# Designing a minibinder against Wag31

The target is the cell wall synthesis protein Wag31 from Actinomycetes.

Target sequence: MTEHPARPTFRQAGFLQTGYAVADVDDFLDRVFAAIATGGVVPDILTARFATTRRGYDMAEVDQFLDEVVADLGGGAPAELTEEERAQEQQLRDMIRDLKDKKGR

Starting binder: SSSASSPIDRREIRRFRFLLRRSLERFARERGLDEDFVREVTRRVGERLEEYFRRGASMEELLEMVRRVLEEQ

Co-folded model of the target and the binder:
């Protein structure tokens, strides 16, 4: 058995903390990796919804991994960004550029 | 009881993370920084995003938070 996709390992939240439901994340990632392996249509990662529960997967770690998957798949934006999204990206770029100028010293 | 009547929209969080990552990758390329820089900054911002979105933070507040994380690098 040589076909098995790499499974990310996520931290689970403590019993007092909320995370993404493990089954929802695992089922979604199974679909994502299967689509990648077959060259099929990858599910829409930006709109995926997961239930939340105590002791679920750390939401920040899951979201971070999903960012990396999106970047690996094409590195590009969705088919079209809204005007609001374009403005937000421009504000980020301007702020980061201004910070670089200040810290360049 | 149903006290959690206003759950945050995780799509907005992922959209912001996506835009942030693109901006950081451009910055990292310009400065010769590697993928670890982008990963660490997005991770640290991501840990704070849910609280900010839950509070209804403005774009200005989000940008200020990102700036502080970058200054720690």
């Amino acid at each position: 058995m040589t076909e098995h996709p790499a499974r990310p390992t996520f931290r689970q939240a403590g019993f007092l903390q909320t995370g993404y439901a493990v089954a929802d994340v695992d089922d979604f990632l199974d679909r994502v990796f299967a689509a990648i392996a077959t060259g099929g249509v990858v599910p829409d990662i930006l709109t995926a919804r997961f239930a939340t529960t105590r002791r679920g997967y750390d939401m920040a770690e899951v979201d971070q991994f999903l960012d990396e998957v999106v970047a690996d798949l094409g590195g590009g934006a969705p088919a079209e960004l809204t005007e609001e999204e374009r403005a937000q990206e421009q504000q980020l770029r301007d702020m980061i550029r201004d910070l670089k100028d200040k810290k360049g010293r | 009881s149903s006290s959690a009547s206003s759950p945050i929209d995780r799509r907005e969080i992922r959209r912001f993370r996506f835009l942030l990552r693109r901006s950081l990758e451009r910055f990292a390329r310009e400065r010769g920084l590697d993928e670890d820089f982008v990963r660490e900054v997005t991770r640290r911002v991501g840990e704070r995003l849910e609280e900010y979105f839950r509070r209804g933070a403005s774009m200005e507040e989000l940008l200020e938070m990102v700036r502080r994380v970058l200054e720690e690098q």

All structures and binding outcomes here come from computational predictions of each variant's interface, not from measurements.

## Helix 2 and the middle of helix 1

The first candidate makes the binder changes Arg39→Tyr + Arg43→Gln + Gln73→Asn. In the starting design, our first parent, Arg39 forms a salt bridge with target Glu68, Arg43 makes a backbone hydrogen bond to target Gln64, and Gln73 has no stable partner. The binder bearing these changes is predicted to stick worse than the parent. Both interactions disappear, along with other hydrogen bonds to target Gln64, though no single loss can be blamed.

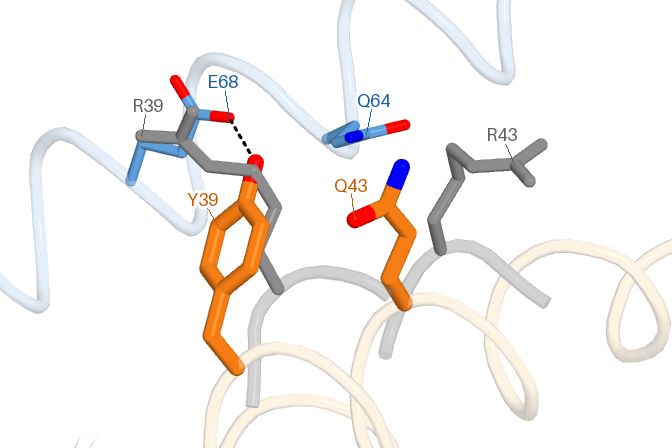
Arg39→Tyr + Arg43→Gln beside target Gln64 and Glu68, with old side chains gray, new ones orange and target residues blue. In every panel, a dashed line is a polar contact in that particular model; the discussion ignores those that don't recur across predictions.

Leu19→Glu replaces a side chain resting against target Leu81, Glu85 and Glu89. Carrying it, the binder is expected to attach less firmly. The glutamate pairs with target Arg93 but leaves Leu81 and sits near Glu89, so lost hydrophobic packing and charge repulsion probably outweigh the new salt bridge.

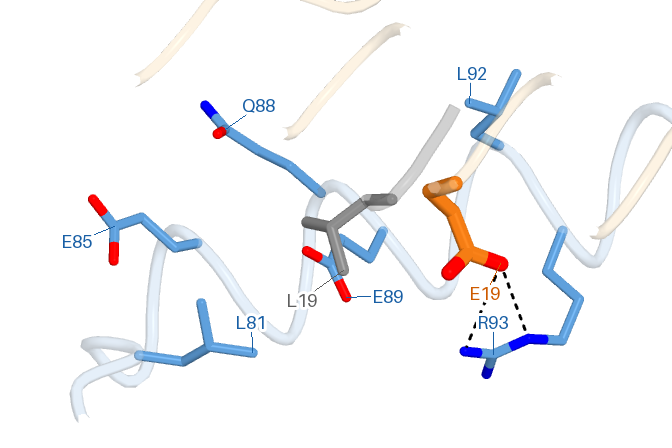
Leu19→Glu among target Leu81, Glu85, Glu89 and Arg93.

Next comes Phe18→Tyr + Ser23→Glu + Arg43→Thr + Val66→Leu. Binder Phe18 lies against target Leu46, Val70, Ala77 and Pro78, Ser23 grazes the target, and Arg43 and Val66 meet target Gln64 and Met95, respectively. Binding-wise, the variant is predicted to be impaired. Glu23 pairs with target Arg93 but approaches Glu89, while Tyr18 loses target Pro78 and Thr43 disengages. Again, an added salt bridge seems insufficient compensation.

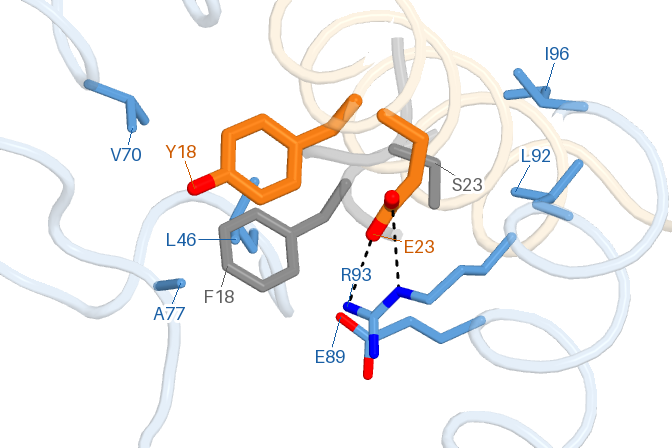
Phe18→Tyr + Ser23→Glu with target Leu46, Val70, Glu89 and Arg93.

Phe18→Met + Leu19→Tyr + Leu20→Met + Met59→Arg alters binder residues covering target Leu46, Leu81, Leu92 and Gln88, among others. This binder is predicted to stick far worse than the parent. No reliable bound arrangement emerges, perhaps because three adjacent hydrophobic side chains are reshaped at once.

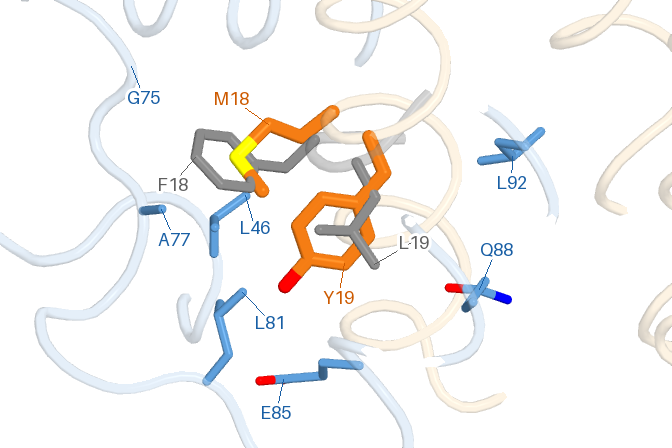
Leu19→Tyr + Phe18→Met near target Leu46, Leu81 and Leu92.

Phe53→Trp enlarges a binder residue with no lasting target contact. With it, the binder is expected to attach about as firmly, and the parent stays. Trp53 reaches target Met59, while the salt bridge to target Glu68 and two hydrogen bonds to Gln64 vanish. Gains and losses may cancel, or these contacts may matter little.

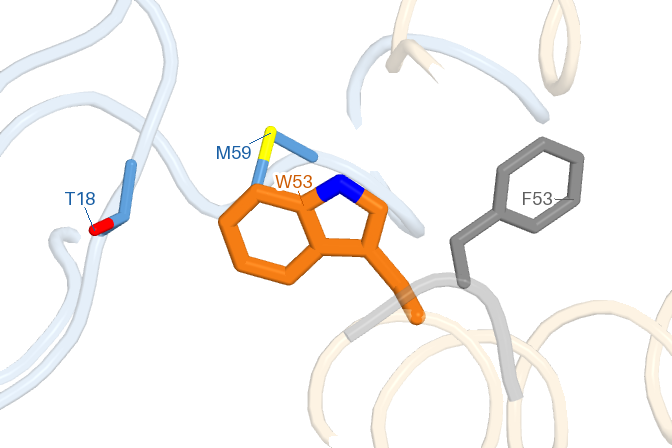
Phe53→Trp near target Thr18 and Met59, with the parent overlaid on the new pose.

Ser23→Pro changes a residue that only brushes target Glu89, Leu92, Arg93 and Ile96. Predicted binding is improved, and this candidate becomes the parent. Pro23 settles against target Glu89 and Arg93, and binder Arg21 gains a salt bridge to target Asp67. Proline usually disturbs helices, but here its compact, uncharged ring may supply packing that serine lacks.

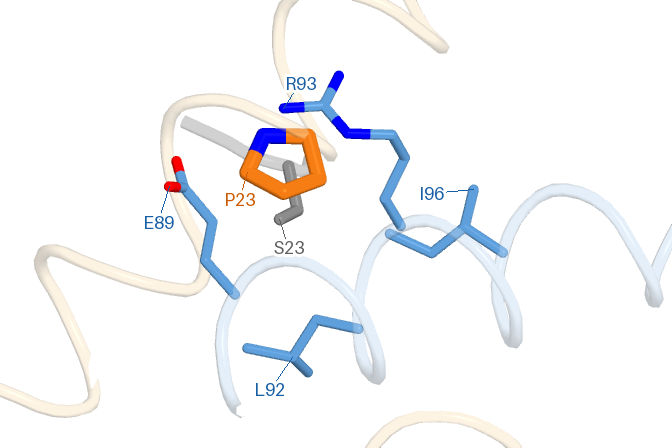
Ser23→Pro beside target Glu89, Leu92, Arg93 and Ile96.

In Leu20→Met + Pro23→Leu + Glu50→Phe + Arg67→Ala, the outgoing residues touch, in order, target Leu92, Glu89 and Arg93, Met59 (faintly), and Met95 and Leu99. The resulting binder is predicted to stick far worse than the parent. It cannot be placed with confidence, so contacts offer no explanation.

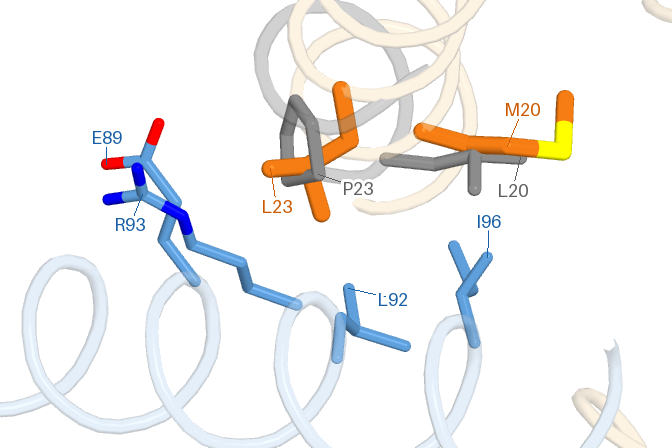
Pro23→Leu + Leu20→Met with target Glu89, Leu92 and Arg93.

## Along helices 1 and 3

Consider Arg11→Val + Phe16→Tyr + Phe27→Tyr + Glu50→Asp. Binder Arg11 lies against target Thr47 and Arg49, the phenylalanines cover target Leu92 and Ile96, and Glu50 skims target Met59. Carrying these changes, the binder is expected to attach more firmly, and all four are kept. Valine and both tyrosines retain the packing, Asp50 sits free, and binder Arg14 and Arg15 gain hydrogen bonds to the target backbone. Relief of repulsion from target Arg49 is a plausible reason, though it is not tested alone.

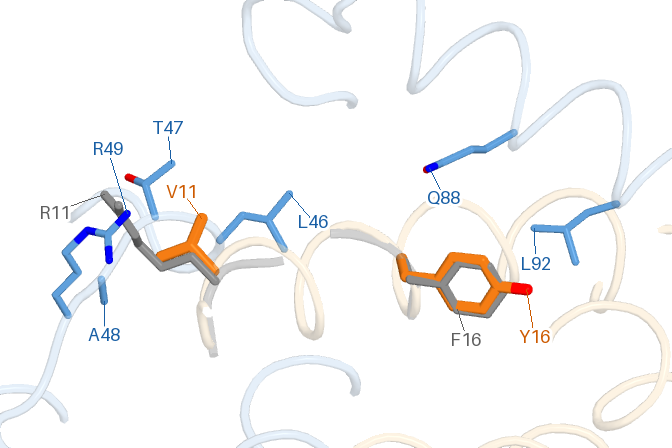
Arg11→Val + Phe16→Tyr with target Thr47, Arg49 and Leu92.

Thr42→Met + Met59→Arg + Glu60→Asp follows. Binder Thr42 hydrogen-bonds to target Gln64, binder Met59 leans on target Gln88, and Glu60 has no regular partner. Binding-wise, the variant is computed to be improved, making it the new parent. Arg59 still meets target Gln88, Met42 and Asp60 make only glancing contacts, and binder Arg14 regains packing against target Asp63. These small shifts do not clearly explain the gain.

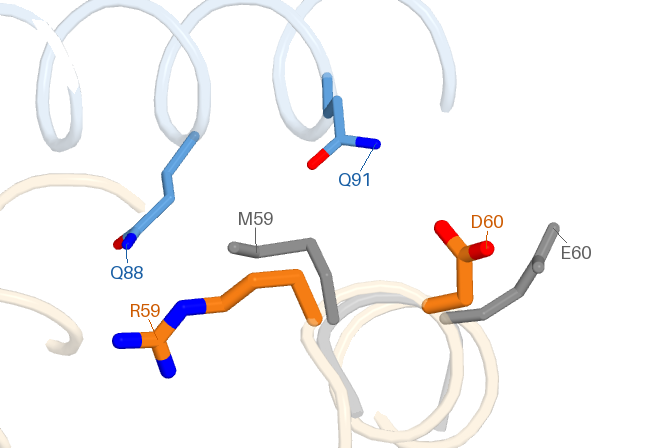
Binder Met59→Arg + Glu60→Asp beside target Gln88 and Gln91.

The next candidate is Arg17→Lys + Glu25→Gln + Leu70→Lys. Binder Arg17 engages target Asp63, Gln64 and Asp67, Glu25 grazes target Ala71, and Leu70 covers target Met95, Ile96 and Leu99. This binder is predicted to stick far worse than the parent. Lys17 holds only target Asp67, Gln25 remains marginal, and Lys70 leaves its patch. Lysine probably replaces neither arginine's broad hydrogen-bonding group nor leucine's nonpolar surface.

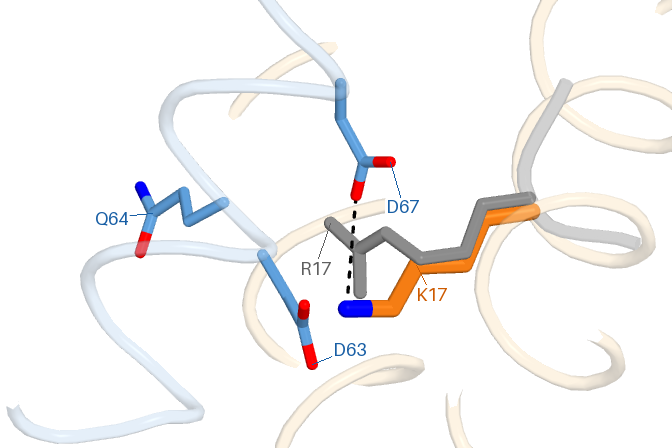
Arg17→Lys facing target Asp63, Gln64 and Asp67.

Arg17→Phe + Phe18→Met + Pro23→Asp changes that same arginine, the ring against target Leu46 and Val70, and the proline now against target Arg93 and Ile96. Carrying these changes, the binder is expected to attach far less firmly. Its position is uncertain, but phenylalanine cannot form the salt bridge to target Asp67, which may contribute.

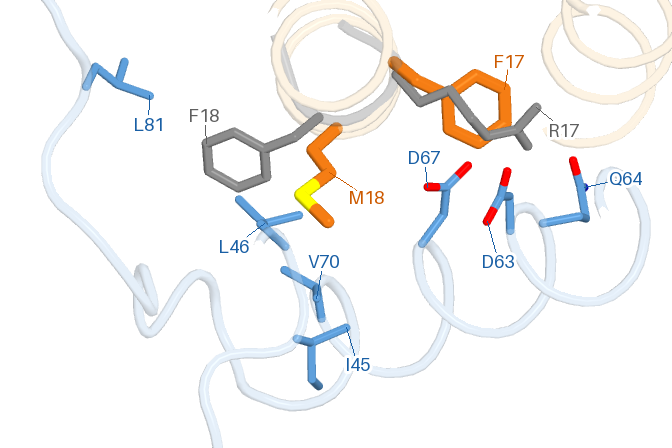
Phe18→Met + Arg17→Phe overlaid on the parent's pose, near target Leu46, Asp67 and Val70.

Leu70→Phe alone alters the binder's contact with target Met95, Ile96 and Leu99. Modelled binding is essentially unchanged, and leucine stays. The ring keeps only target Leu99, suggesting that a hydrophobic side chain can serve here without copying every contact.

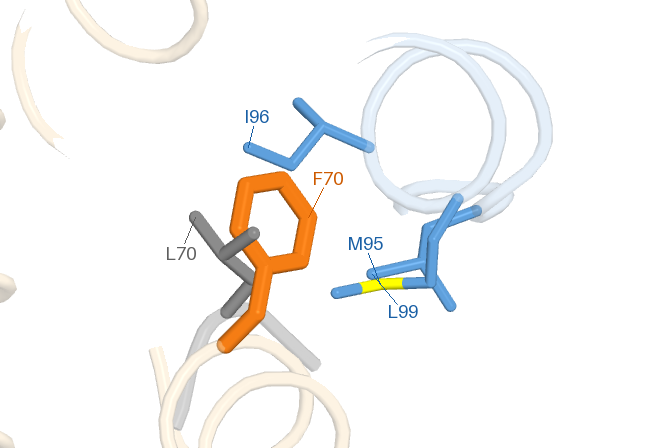
Leu70→Phe beside target Met95, Ile96 and Leu99.

Now take Arg10→Gln + Arg17→Asp + Leu63→Phe + Glu71→Asp. Binder Arg10 bonds to target Tyr20 and Asp63, and Arg17 to target Gln64 and Asp67. Leu63 contacts target Gln91, Leu92 and Met95, while Glu71 is peripheral. The binder bearing these changes is predicted to stick far worse. No dependable complex results; removing two positive charges and adding a negative one beside the target's aspartates is a likely cause.

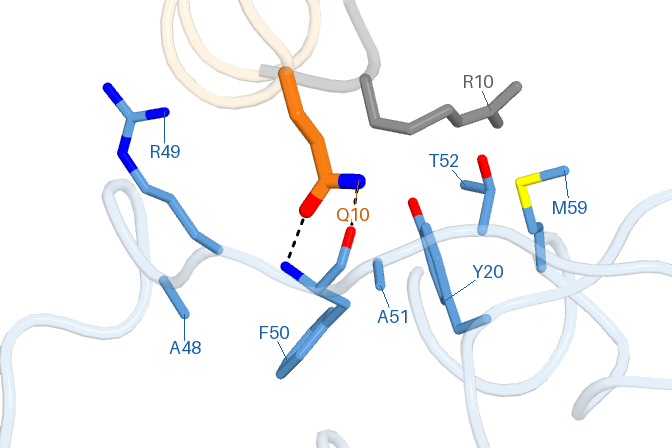
Arg10→Gln near target Tyr20, Arg49 and Met59.

Arg10→Phe + Leu19→Ile + Arg21→Tyr + Arg59→Tyr replaces residues whose target partners include Tyr20, Leu81, Ala71 and Gln88, respectively. With them, the binder is expected to attach far less firmly. All four still make contact, but position 10 loses its polar bonds, and binder Arg14 and Arg17 lose hydrogen bonds to target Tyr20 and Gln64. Packing apparently cannot substitute for this polar network.

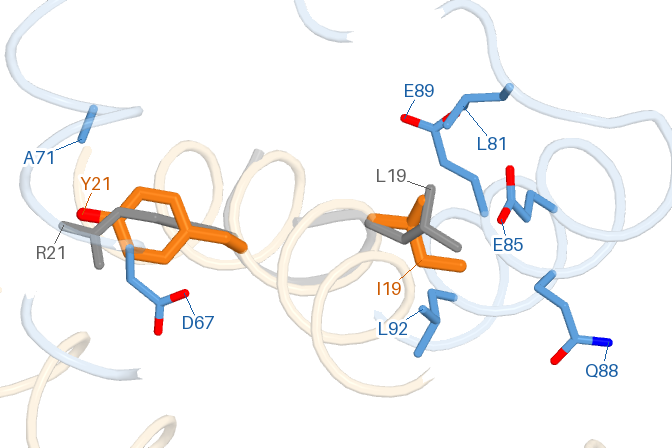
Leu19→Ile + Arg21→Tyr with target Ala71, Leu81 and Glu89.

In Val11→Ser + Tyr27→Asn + Arg67→Ser, the valine touches target Thr47 and Arg49, the tyrosine target Ile96 and Leu99, and the arginine target Met95. Binding-wise, the variant is predicted to be severely impaired. The binder shifts: Ser11 scarcely reaches the target, Asn27 disengages, and Ser67 moves to target Ile96. The small polar replacements probably offer too little surface to hold it in place.

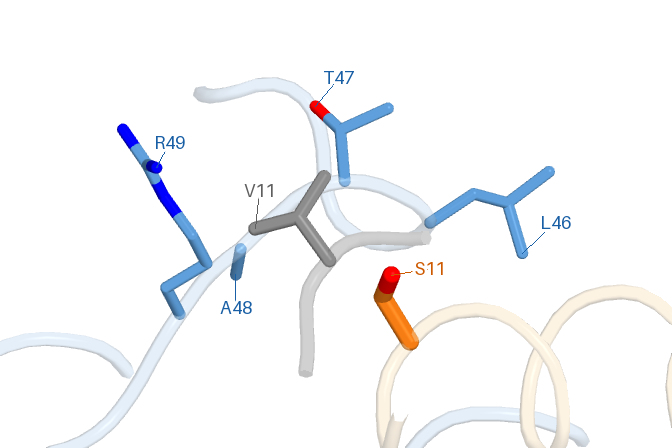
Val11→Ser beside target Leu46, Thr47 and Arg49.

Leu70→His returns to the leucine on target Met95, Ile96 and Leu99. The binder bearing it is predicted to stick far worse than the parent. Histidine leaves that patch and merely brushes target Asp94 and Asp98. Since phenylalanine is tolerated, polarity is a likelier problem than ring shape.

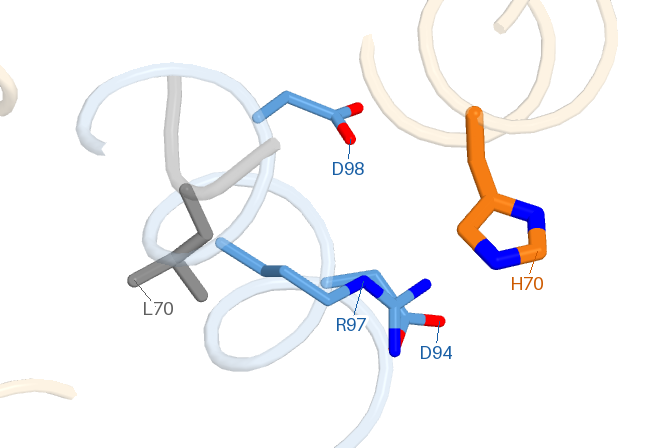
Leu70→His near target Asp94, Arg97 and Asp98, with the parent overlaid on the new pose.

Leu19→Phe + Arg22→Gln + Arg67→Met changes the leucine spanning target Leu81, Glu85, Gln88 and Glu89, an arginine near target Arg93, and another on target Met95. Carrying these changes, the binder is expected to attach less firmly. Gln22 removes a like-charge pairing and Met67 broadens its contacts, yet Phe19 keeps only target Leu81 and Glu85, and binder Tyr16 and Val66 lose target Leu92. The bulkier ring may unsettle nearby packing.

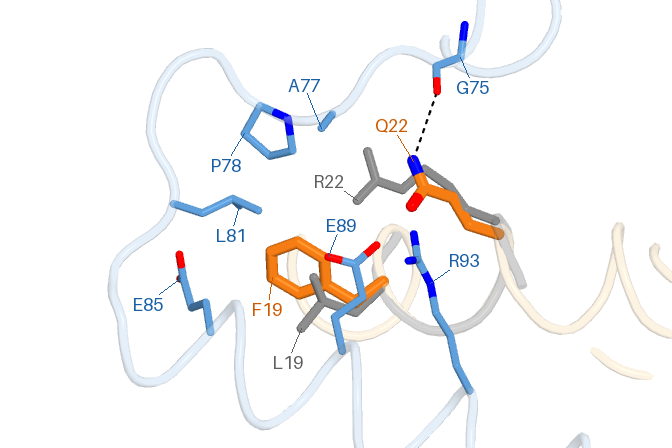
Leu19→Phe + Arg22→Gln with target Leu81, Glu85, Glu89 and Arg93.

## The interface as a whole

The best design carries Arg11→Val + Phe16→Tyr + Ser23→Pro + Phe27→Tyr + Thr42→Met + Glu50→Asp + Met59→Arg + Glu60→Asp. It is predicted to bind far better than the start, with a confidently modelled interface.

Its sequence: SSSASSPIDRVEIRRYRFLLRRPLERYARERGLDEDFVREVMRRVGERLDEYFRRGASRDELLEMVRRVLEEQ

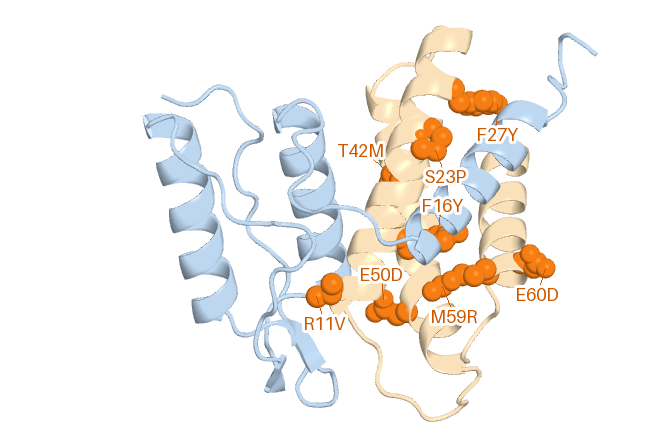
The final complex, with the target pale blue, the binder pale orange and side chains differing from the start as orange spheres.

The predictions favor a binder whose helix 1 combines a polar network with hydrophobic packing. Arginines at binder positions 10, 14 and 17 engage target Tyr20, Asp63, Gln64 and Asp67, while Arg15 pairs with target Glu85. Binder Phe18 covers target Leu46 and Val70, and Leu19 covers target Leu81. Binder Tyr16, Leu20 and Tyr27 join helix 3's Leu63, Val66 and Leu70 around the target's nonpolar strip of Leu92, Met95, Ile96 and Leu99.

Single changes give the clearest advice: the predictions favor proline over serine at binder position 23, leucine over glutamate at 19, and leucine or phenylalanine over histidine at 70. Grouped changes more tentatively support valine at 11 and an aromatic ring at 27, and argue against replacing Arg10, Arg17 or Phe18. They also discourage trading hydrophobic contact for small polar side chains, or placing an acid beside target Glu89 to reach Arg93.